Mutations in a nanobody designed against bacterial HPr

The target is HPr, a bacterial phosphocarrier protein. The site considered here is a largely polar surface formed by a helix near the C-terminus and its neighboring segments.

Target sequence: MIRKKFVINAKYGVHLRPAVRIYEAIKDSRSKVEIKKDDNVVDARSTLGIITLNILPGDTIEIIVNGPDEQEVIERLTNLIEYQRLGEEDDN

Starting nanobody sequence: QVQLQESGGGLVQAGGSLRLSCTYSGQIRNIFALGWFRQAPGKERETVATIRSVTGATQYADAVKGRFTISRDNAKDTVYLEMNSLKPEDTAVYYCASRDFSNRGGEFDNWGQGTQVTVSS

A model of the two together, with the target as the first chain:
């Protein structure tokens, strides 16, 4: 099991498009993936669940990955969230 | 769409050293892993060394451990293979390759044209 915290740097936080990108990054994984903000935990395969966390710029989230491919999953999500800023360049 | 270009191959005496370079361009933020592969005449292409883009974690084939080092310079968008204590059995065409984050199957999906390394006895 891997737990990693992220400070969200995307300009508009995690709305529908970033939520879909998170789902797409993990949809074929054999691991369970959860996103935690404060006391709320949601399934990362639920785009509605992700949106209900109301993640804003500057918020800290924790991603929890448990499964046989957990290391690859956390690397995919690290690249998406930190280096691609949830793909915000493609939102224009 | 990652483009890869190798350089630094050539002829070297056994026990010698070479450094291969591979510059990458295009959608480089989509790179999950970079690697060096080789193919000798009559043999299947084999993994030599890989490096993960996010963690920097490396893996090496047993035949090259302790002699070869993979490294990356992010400022130059270049991955290197330092080859020391070269042996005639290291003679092969060496390929640089990348695996995109979109590739779930674990396969490297962008390839350079290859550079020849010949080690004479």

The site comprises the target's helical stretch from Gln71 to Tyr83, with Lys4, Ala25 and the loop residues Asp28, Ser29 and Asp69. Numbering is sequential along each chain, not by an antibody scheme. All structures are models, and their effects on binding are computed rather than measured. Each variant is compared with its parent, the best design so far. The starting nanobody has no reliably modelled placement on the target.

N103R, in the binder's CDR3, ranks worse than the starting design. Arginine adds length and positive charge, but neither design docks convincingly, so contacts cannot explain the difference.

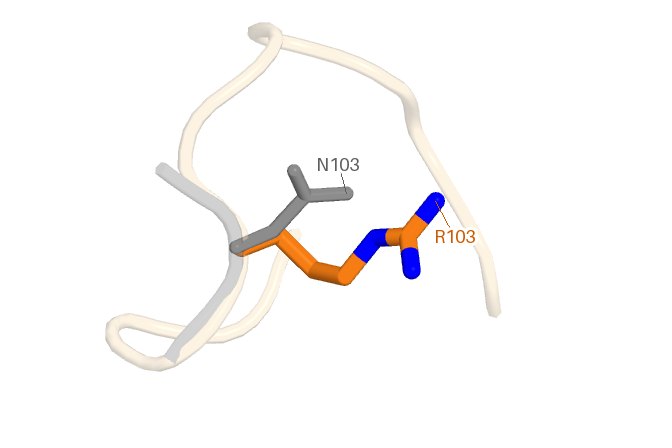
N103R has no target residue close enough to draw; in the close-ups, old side chains are gray, new ones orange and target residues blue. In every panel, a dashed line is a polar contact in that particular model; the text follows the consensus of the predictions, so the two can differ.

R29K in CDR1, with R52T and T55Y in CDR2, leaves predicted affinity about the same. Contacts can now be assigned: binder Thr52 hydrogen bonds to target Glu75, while binder Tyr55 lies against target Lys4, Ile74, Glu75 and Thr78, hydrogen bonding to Lys4 and Thr78. Binder Lys29 finds no steady partner. The parent is retained.

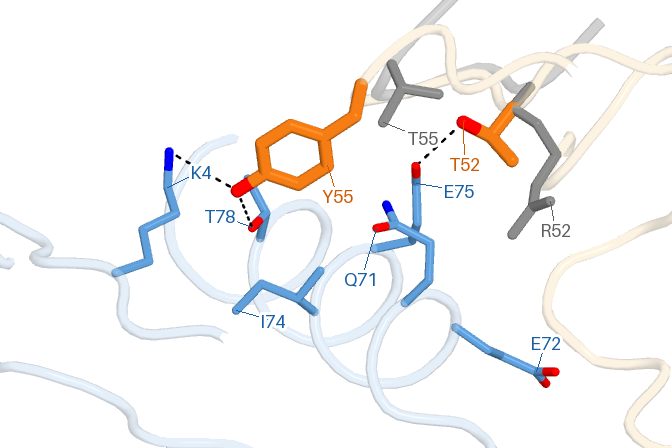
T55Y and R52T are shown with target Lys4, Glu75 and Thr78.

The combination R29L, T55V and F101Y, one mutation in each CDR, comes out behind in the prediction. It makes the first two positions hydrophobic and adds a hydroxyl to the third, but yields no dependable geometry to interpret.

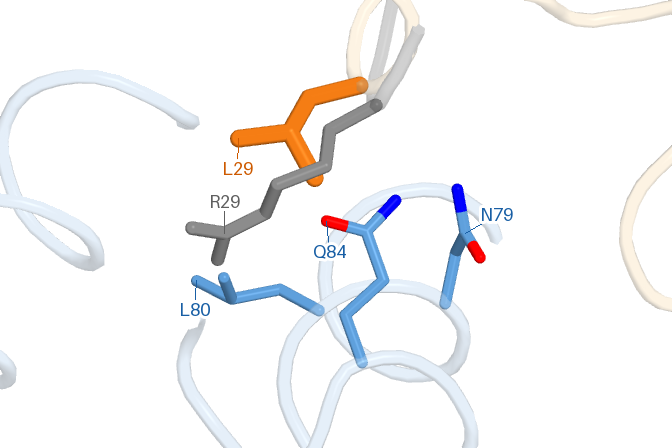
R29L is shown near target Asn79, Leu80 and Gln84, with the old binder overlaid on the new pose.

With R29T and F32H in CDR1 and F101M in CDR3, predicted affinity falls. A charge and two phenyl rings are removed, but docking remains uncertain and the cause is unresolved.

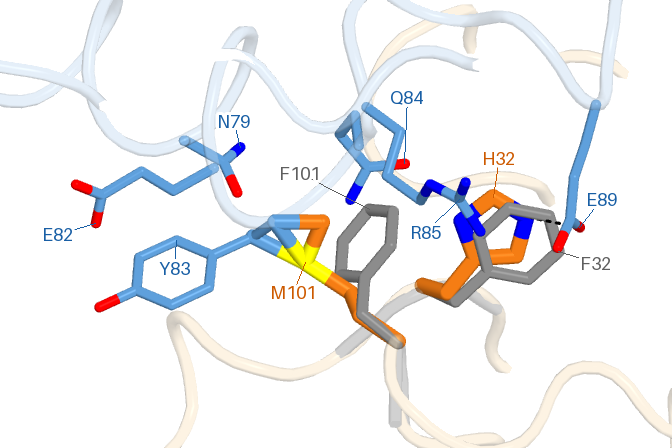
F101M and F32H are shown near target Asn79, Tyr83 and Gln84, with the old binder overlaid on the new pose.

F32Y, V54I and R99E, spread across the three CDRs, together rank worse. The charge reversal at binder position 99 could be unwelcome near an acidic surface, though the placement is too uncertain to tell. The starting design remains the parent.

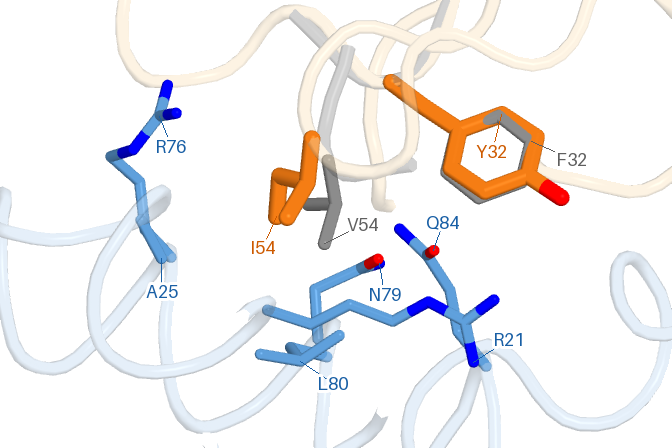
V54I and F32Y are shown near target Arg76, Asn79 and Leu80, with the old binder overlaid on the new pose.

F101N alone, in CDR3, is predicted to stabilize the complex. The binder now takes a defined position, with its Asn101 resting against target Arg76 and Asn79 and hydrogen bonding to the Arg76 backbone and to Asn79. An amide can both donate and accept hydrogen bonds, which plausibly helps locate the loop in this arrangement. This variant becomes the parent.

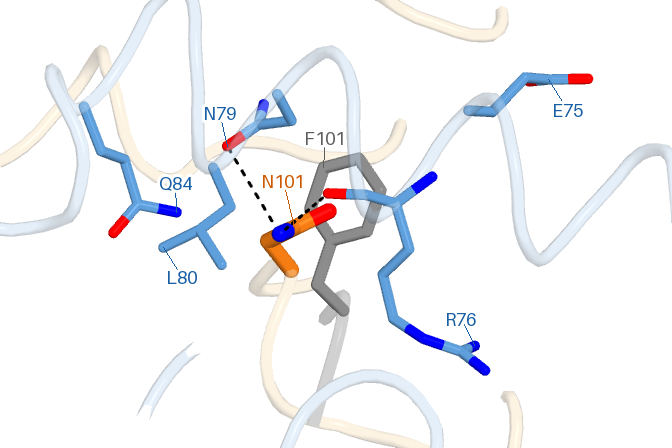
F101N is shown with target Glu75, Arg76 and Asn79.

On introducing R52W in CDR2 with N101F and R104Y in CDR3, predicted affinity rises sharply. The pose shifts. Binder Arg52 had formed a salt bridge with target Glu75, whereas Trp52 spreads over Gln71, Glu72 and Glu75. Binder Arg104 had paired with target Asp28 but sat near the like-charged Lys27. Tyr104 instead nestles among target Asp28, Ser29, Asp69, Glu72 and Arg76, hydrogen bonding to Ser29 and Asp69. The restored Phe101 touches target Asn79 but gives up the asparagine's hydrogen bonds.

Binder Val54 and Thr55 also gain hydrogen bonds to target Glu75, while CDR1 loses its backbone bonds to Asn79. Broad rings covering the aliphatic parts of polar side chains may outweigh the lost salt bridges, although the individual contributions are not separated here. All three mutations are carried forward.

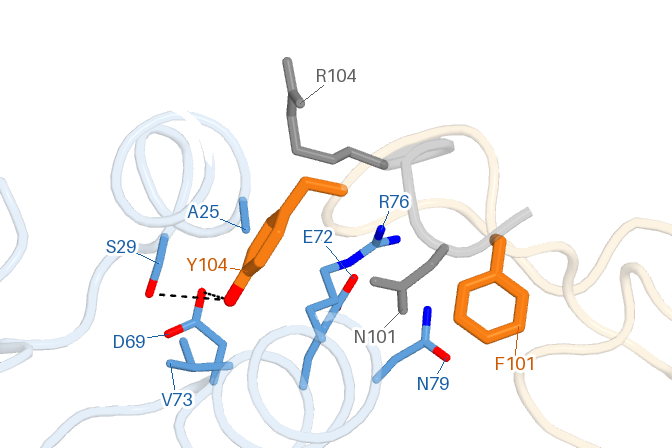
R104Y and N101F are shown with target Ser29, Asp69, Arg76 and Asn79.

Predicted affinity decreases with V54R in CDR2. Binder Val54 contacts target Thr78, Asn79 and Tyr83 and makes a backbone hydrogen bond to Glu75. Arginine keeps these, lies against Glu75, and adds hydrogen bonds involving Asn79 and Tyr83. The richer contacts do not account for the decline, and valine stays.

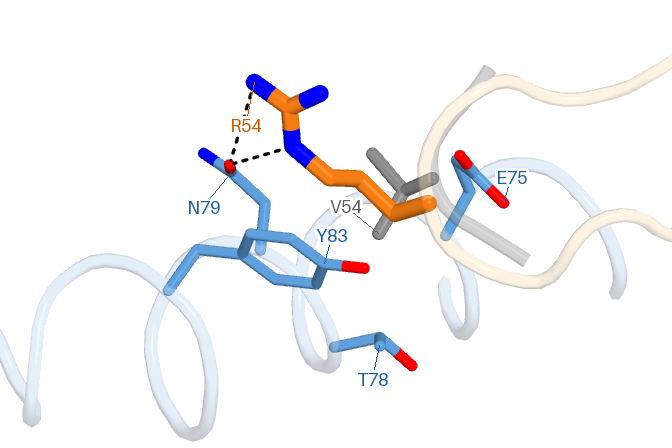
V54R is shown with target Glu75, Thr78, Asn79 and Tyr83.

F32D, W52S and F101E, one in each CDR, are predicted to destabilize the complex severely. In the parent, these three aromatic residues collectively cover target Gln71, Glu72, Glu75, Arg76 and Asn79; the variant no longer docks reliably. Stripping away the rings while adding carboxylates near two target glutamates is a likely cause.

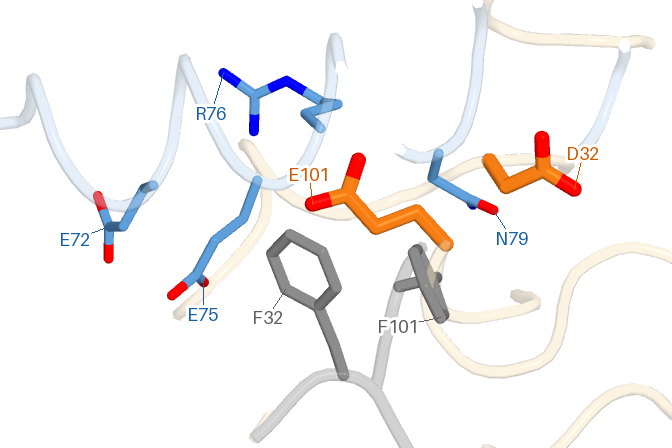
F101E and F32D are shown with target Glu72, Glu75, Arg76 and Asn79.

F32M in CDR1, with D100S and N103R in CDR3, comes out ahead in the prediction. Binder Met32 covers target Glu72, Glu75 and Arg76, as phenylalanine did. Binder Ser100 grazes Arg76, where aspartate had no steady contact, and Arg103 keeps the backbone hydrogen bond to Arg76. In CDR2, Ser53 gains a backbone bond to target Glu75 and Thr55 a hydrogen bond to Gln71. Binder Arg99 also no longer sits close to the like-charged Arg76.

A more positive CDR3 may suit this acidic site, but no single mutation can be credited, and N103R alone ranked worse in the starting design. This variant becomes the parent.

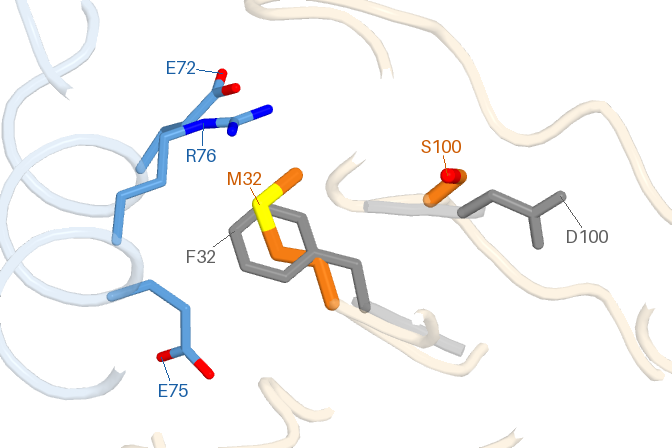
F32M and D100S are shown with target Glu72, Glu75 and Arg76.

T55M in CDR2, with F101L and Y104L in CDR3, ranks far worse. The parent's Thr55 hydrogen bonds to target Gln71 and Glu75, its Phe101 covers Glu75, Arg76 and Asn79, and its Tyr104 reaches the loops. The replacements offer neither hydroxyls nor rings, which may be why the model loses its defined placement.

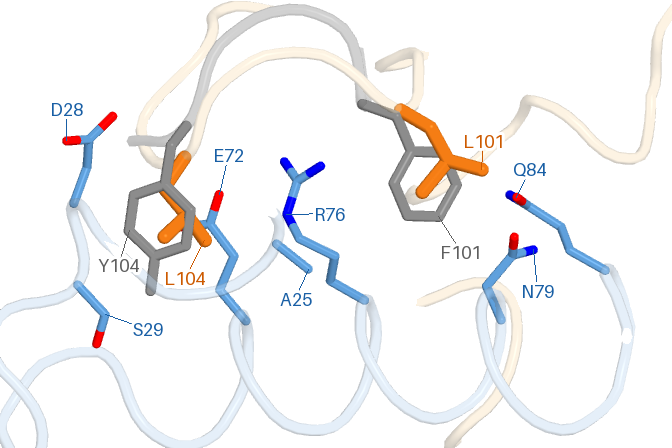
Y104L and F101L are shown with target Asp28, Ser29, Arg76 and Asn79.

With Y104L alone, predicted affinity again falls steeply. Of tyrosine's target partners, leucine retains only Arg76, and the hydrogen bonds to Ser29 and Asp69 disappear. Binder Thr55 also loses its bond to target Gln71, and Phe101 no longer lies against Arg76. This isolates Tyr104 as important and suggests that its reach into the loops steadies the wider interface.

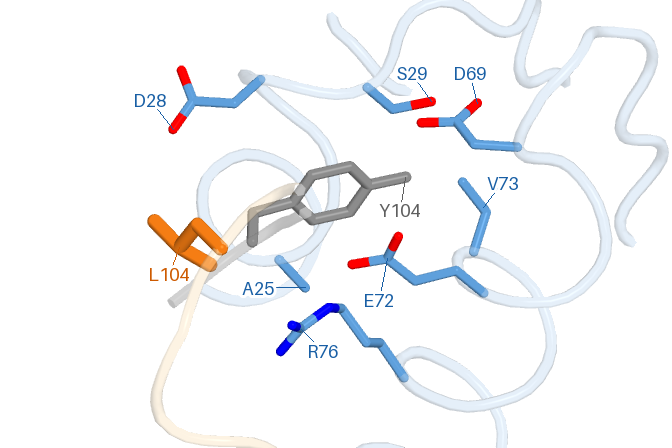
Y104L is shown with target Asp28, Ser29, Asp69 and Arg76.

W52Q and T55L in CDR2, with F101W in CDR3, come out far behind in the prediction. Binder Gln52 touches only target Glu75, giving up tryptophan's coverage of Gln71 and Glu72. Binder Leu55 meets target Ile74 and Thr78 but cannot make threonine's side-chain hydrogen bonds. Trp101 keeps the same partners as phenylalanine, so the CDR2 losses are the more evident explanation.

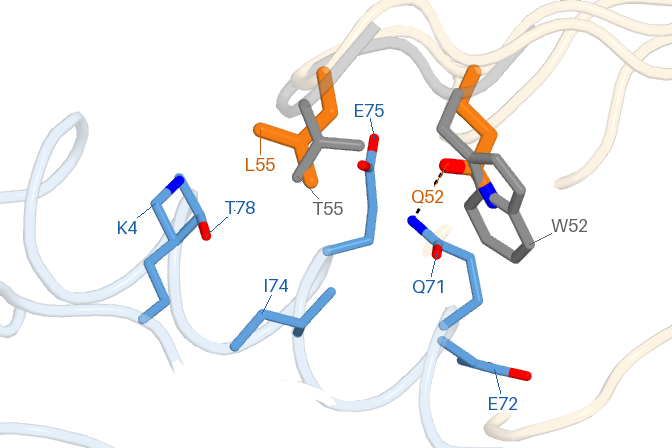
T55L and W52Q are shown with target Gln71, Glu72, Ile74 and Glu75.

V54R, now in the parent carrying Met32, Ser100 and Arg103, is predicted to stabilize the complex. Arginine keeps valine's contacts with target Glu75, Thr78, Asn79 and Tyr83 and adds a hydrogen bond to Asn79, while binder Thr55 gains contact with Ile74. The Asn79 bond also formed when this mutation ranked worse, so it cannot alone explain the gain. The effect appears to depend on the surrounding binder sequence. Arg54 is carried forward.

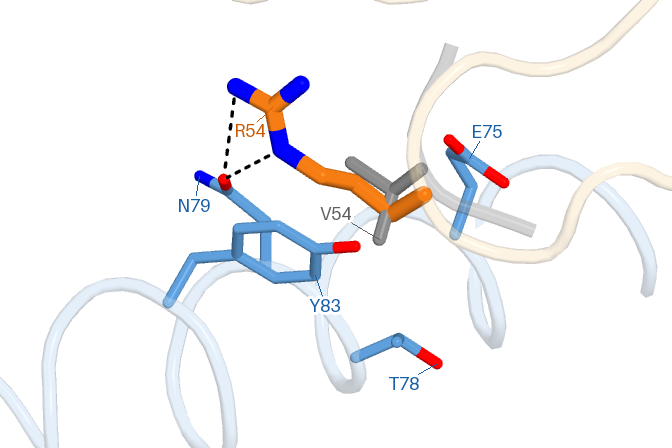
V54R is shown with target Glu75, Thr78, Asn79 and Tyr83.

For A57Y in CDR2 with R99H and Y104F in CDR3, predicted affinity decreases. Binder Tyr57 lies against target Gln71 and Ile74, where alanine only brushed Gln71. However, His99 gives up arginine's salt bridge to target Glu72, and Thr55 loses its bond to Gln71. Phe104 keeps tyrosine's neighbors and adds target Val73, but cannot hydrogen bond to Ser29 or Asp69. The lost polar interactions probably outweigh the added packing.

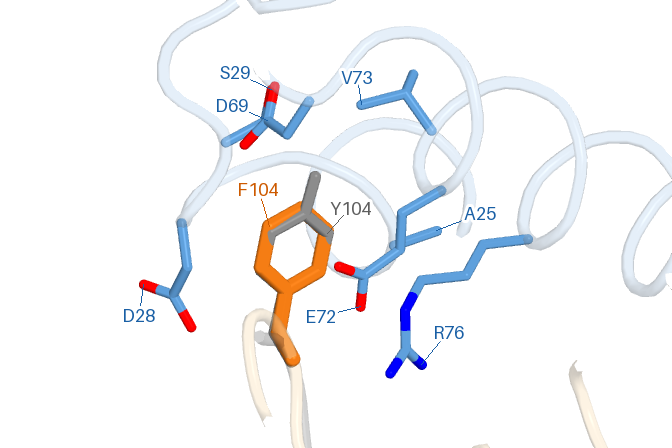
Y104F is shown with target Ser29, Asp69, Val73 and Arg76.

S53T and T55L in CDR2, with F101E in CDR3, rank much worse. Binder Thr53 loses serine's backbone bond to target Glu75, and Leu55 again forfeits the side-chain bonds to Gln71 and Glu75. Binder Glu101 keeps only a backbone bond to target Arg76, without phenylalanine's coverage of the helix. Binder Met32 and Arg54 also lose some contact, and Arg99 moves near the like-charged Arg76, suggesting a generally poorer fit.

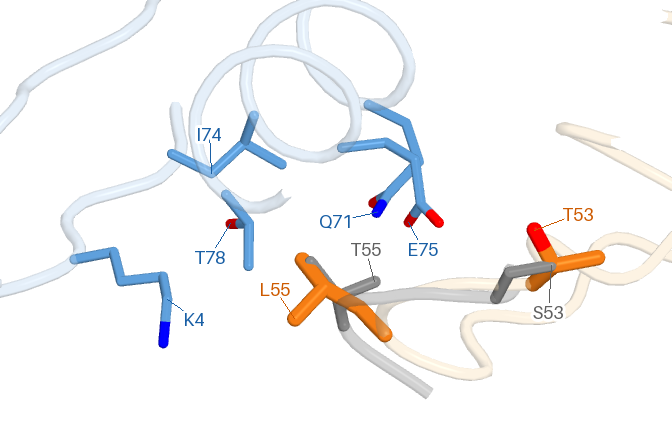
T55L and S53T are shown with target Gln71, Ile74, Glu75 and Thr78.

The best design overall carries F32M, R52W, V54R, D100S, N103R and R104Y. It ranks far better than the start, and its interface is modelled with confidence.

Final nanobody sequence: QVQLQESGGGLVQAGGSLRLSCTYSGQIRNIMALGWFRQAPGKERETVATIWSRTGATQYADAVKGRFTISRDNAKDTVYLEMNSLKPEDTAVYYCASRSFSRYGGEFDNWGQGTQVTVSS

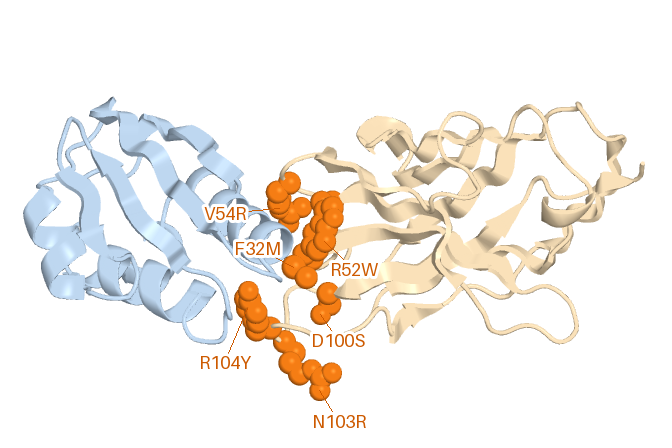
The final complex is shown with the target pale blue, the binder pale orange and side chains differing from the start as orange spheres.

The predictions favor a binder that covers the target's helix with large side chains and secures them with well-placed hydrogen bonds. The clearest preference is tyrosine at binder position 104, with its ring against target Glu72 and Arg76 and its hydroxyl reaching Ser29 and Asp69. Binder Trp52, Met32 and Phe101 supply broad, largely nonpolar surfaces over the stretch from Gln71 to Asn79. A small hydroxyl side chain at binder position 55 engages target Gln71 and Glu75, and Arg99 pairs with Glu72, although these preferences rest on combined mutations. Backbone hydrogen bonds tie binder residues 53 to 55 to target Glu75, residues 101 and 103 to Arg76, and residue 105 to Glu72.

The predictions disfavor leucine at binder position 104, and combinations that shrink Trp52, replace Thr55 with a hydrophobic residue, or put acidic side chains at 32 or 101. Arginine at 54 is favored only in the later of the two parents tested, so it needs reassessment whenever the rest of the binder changes.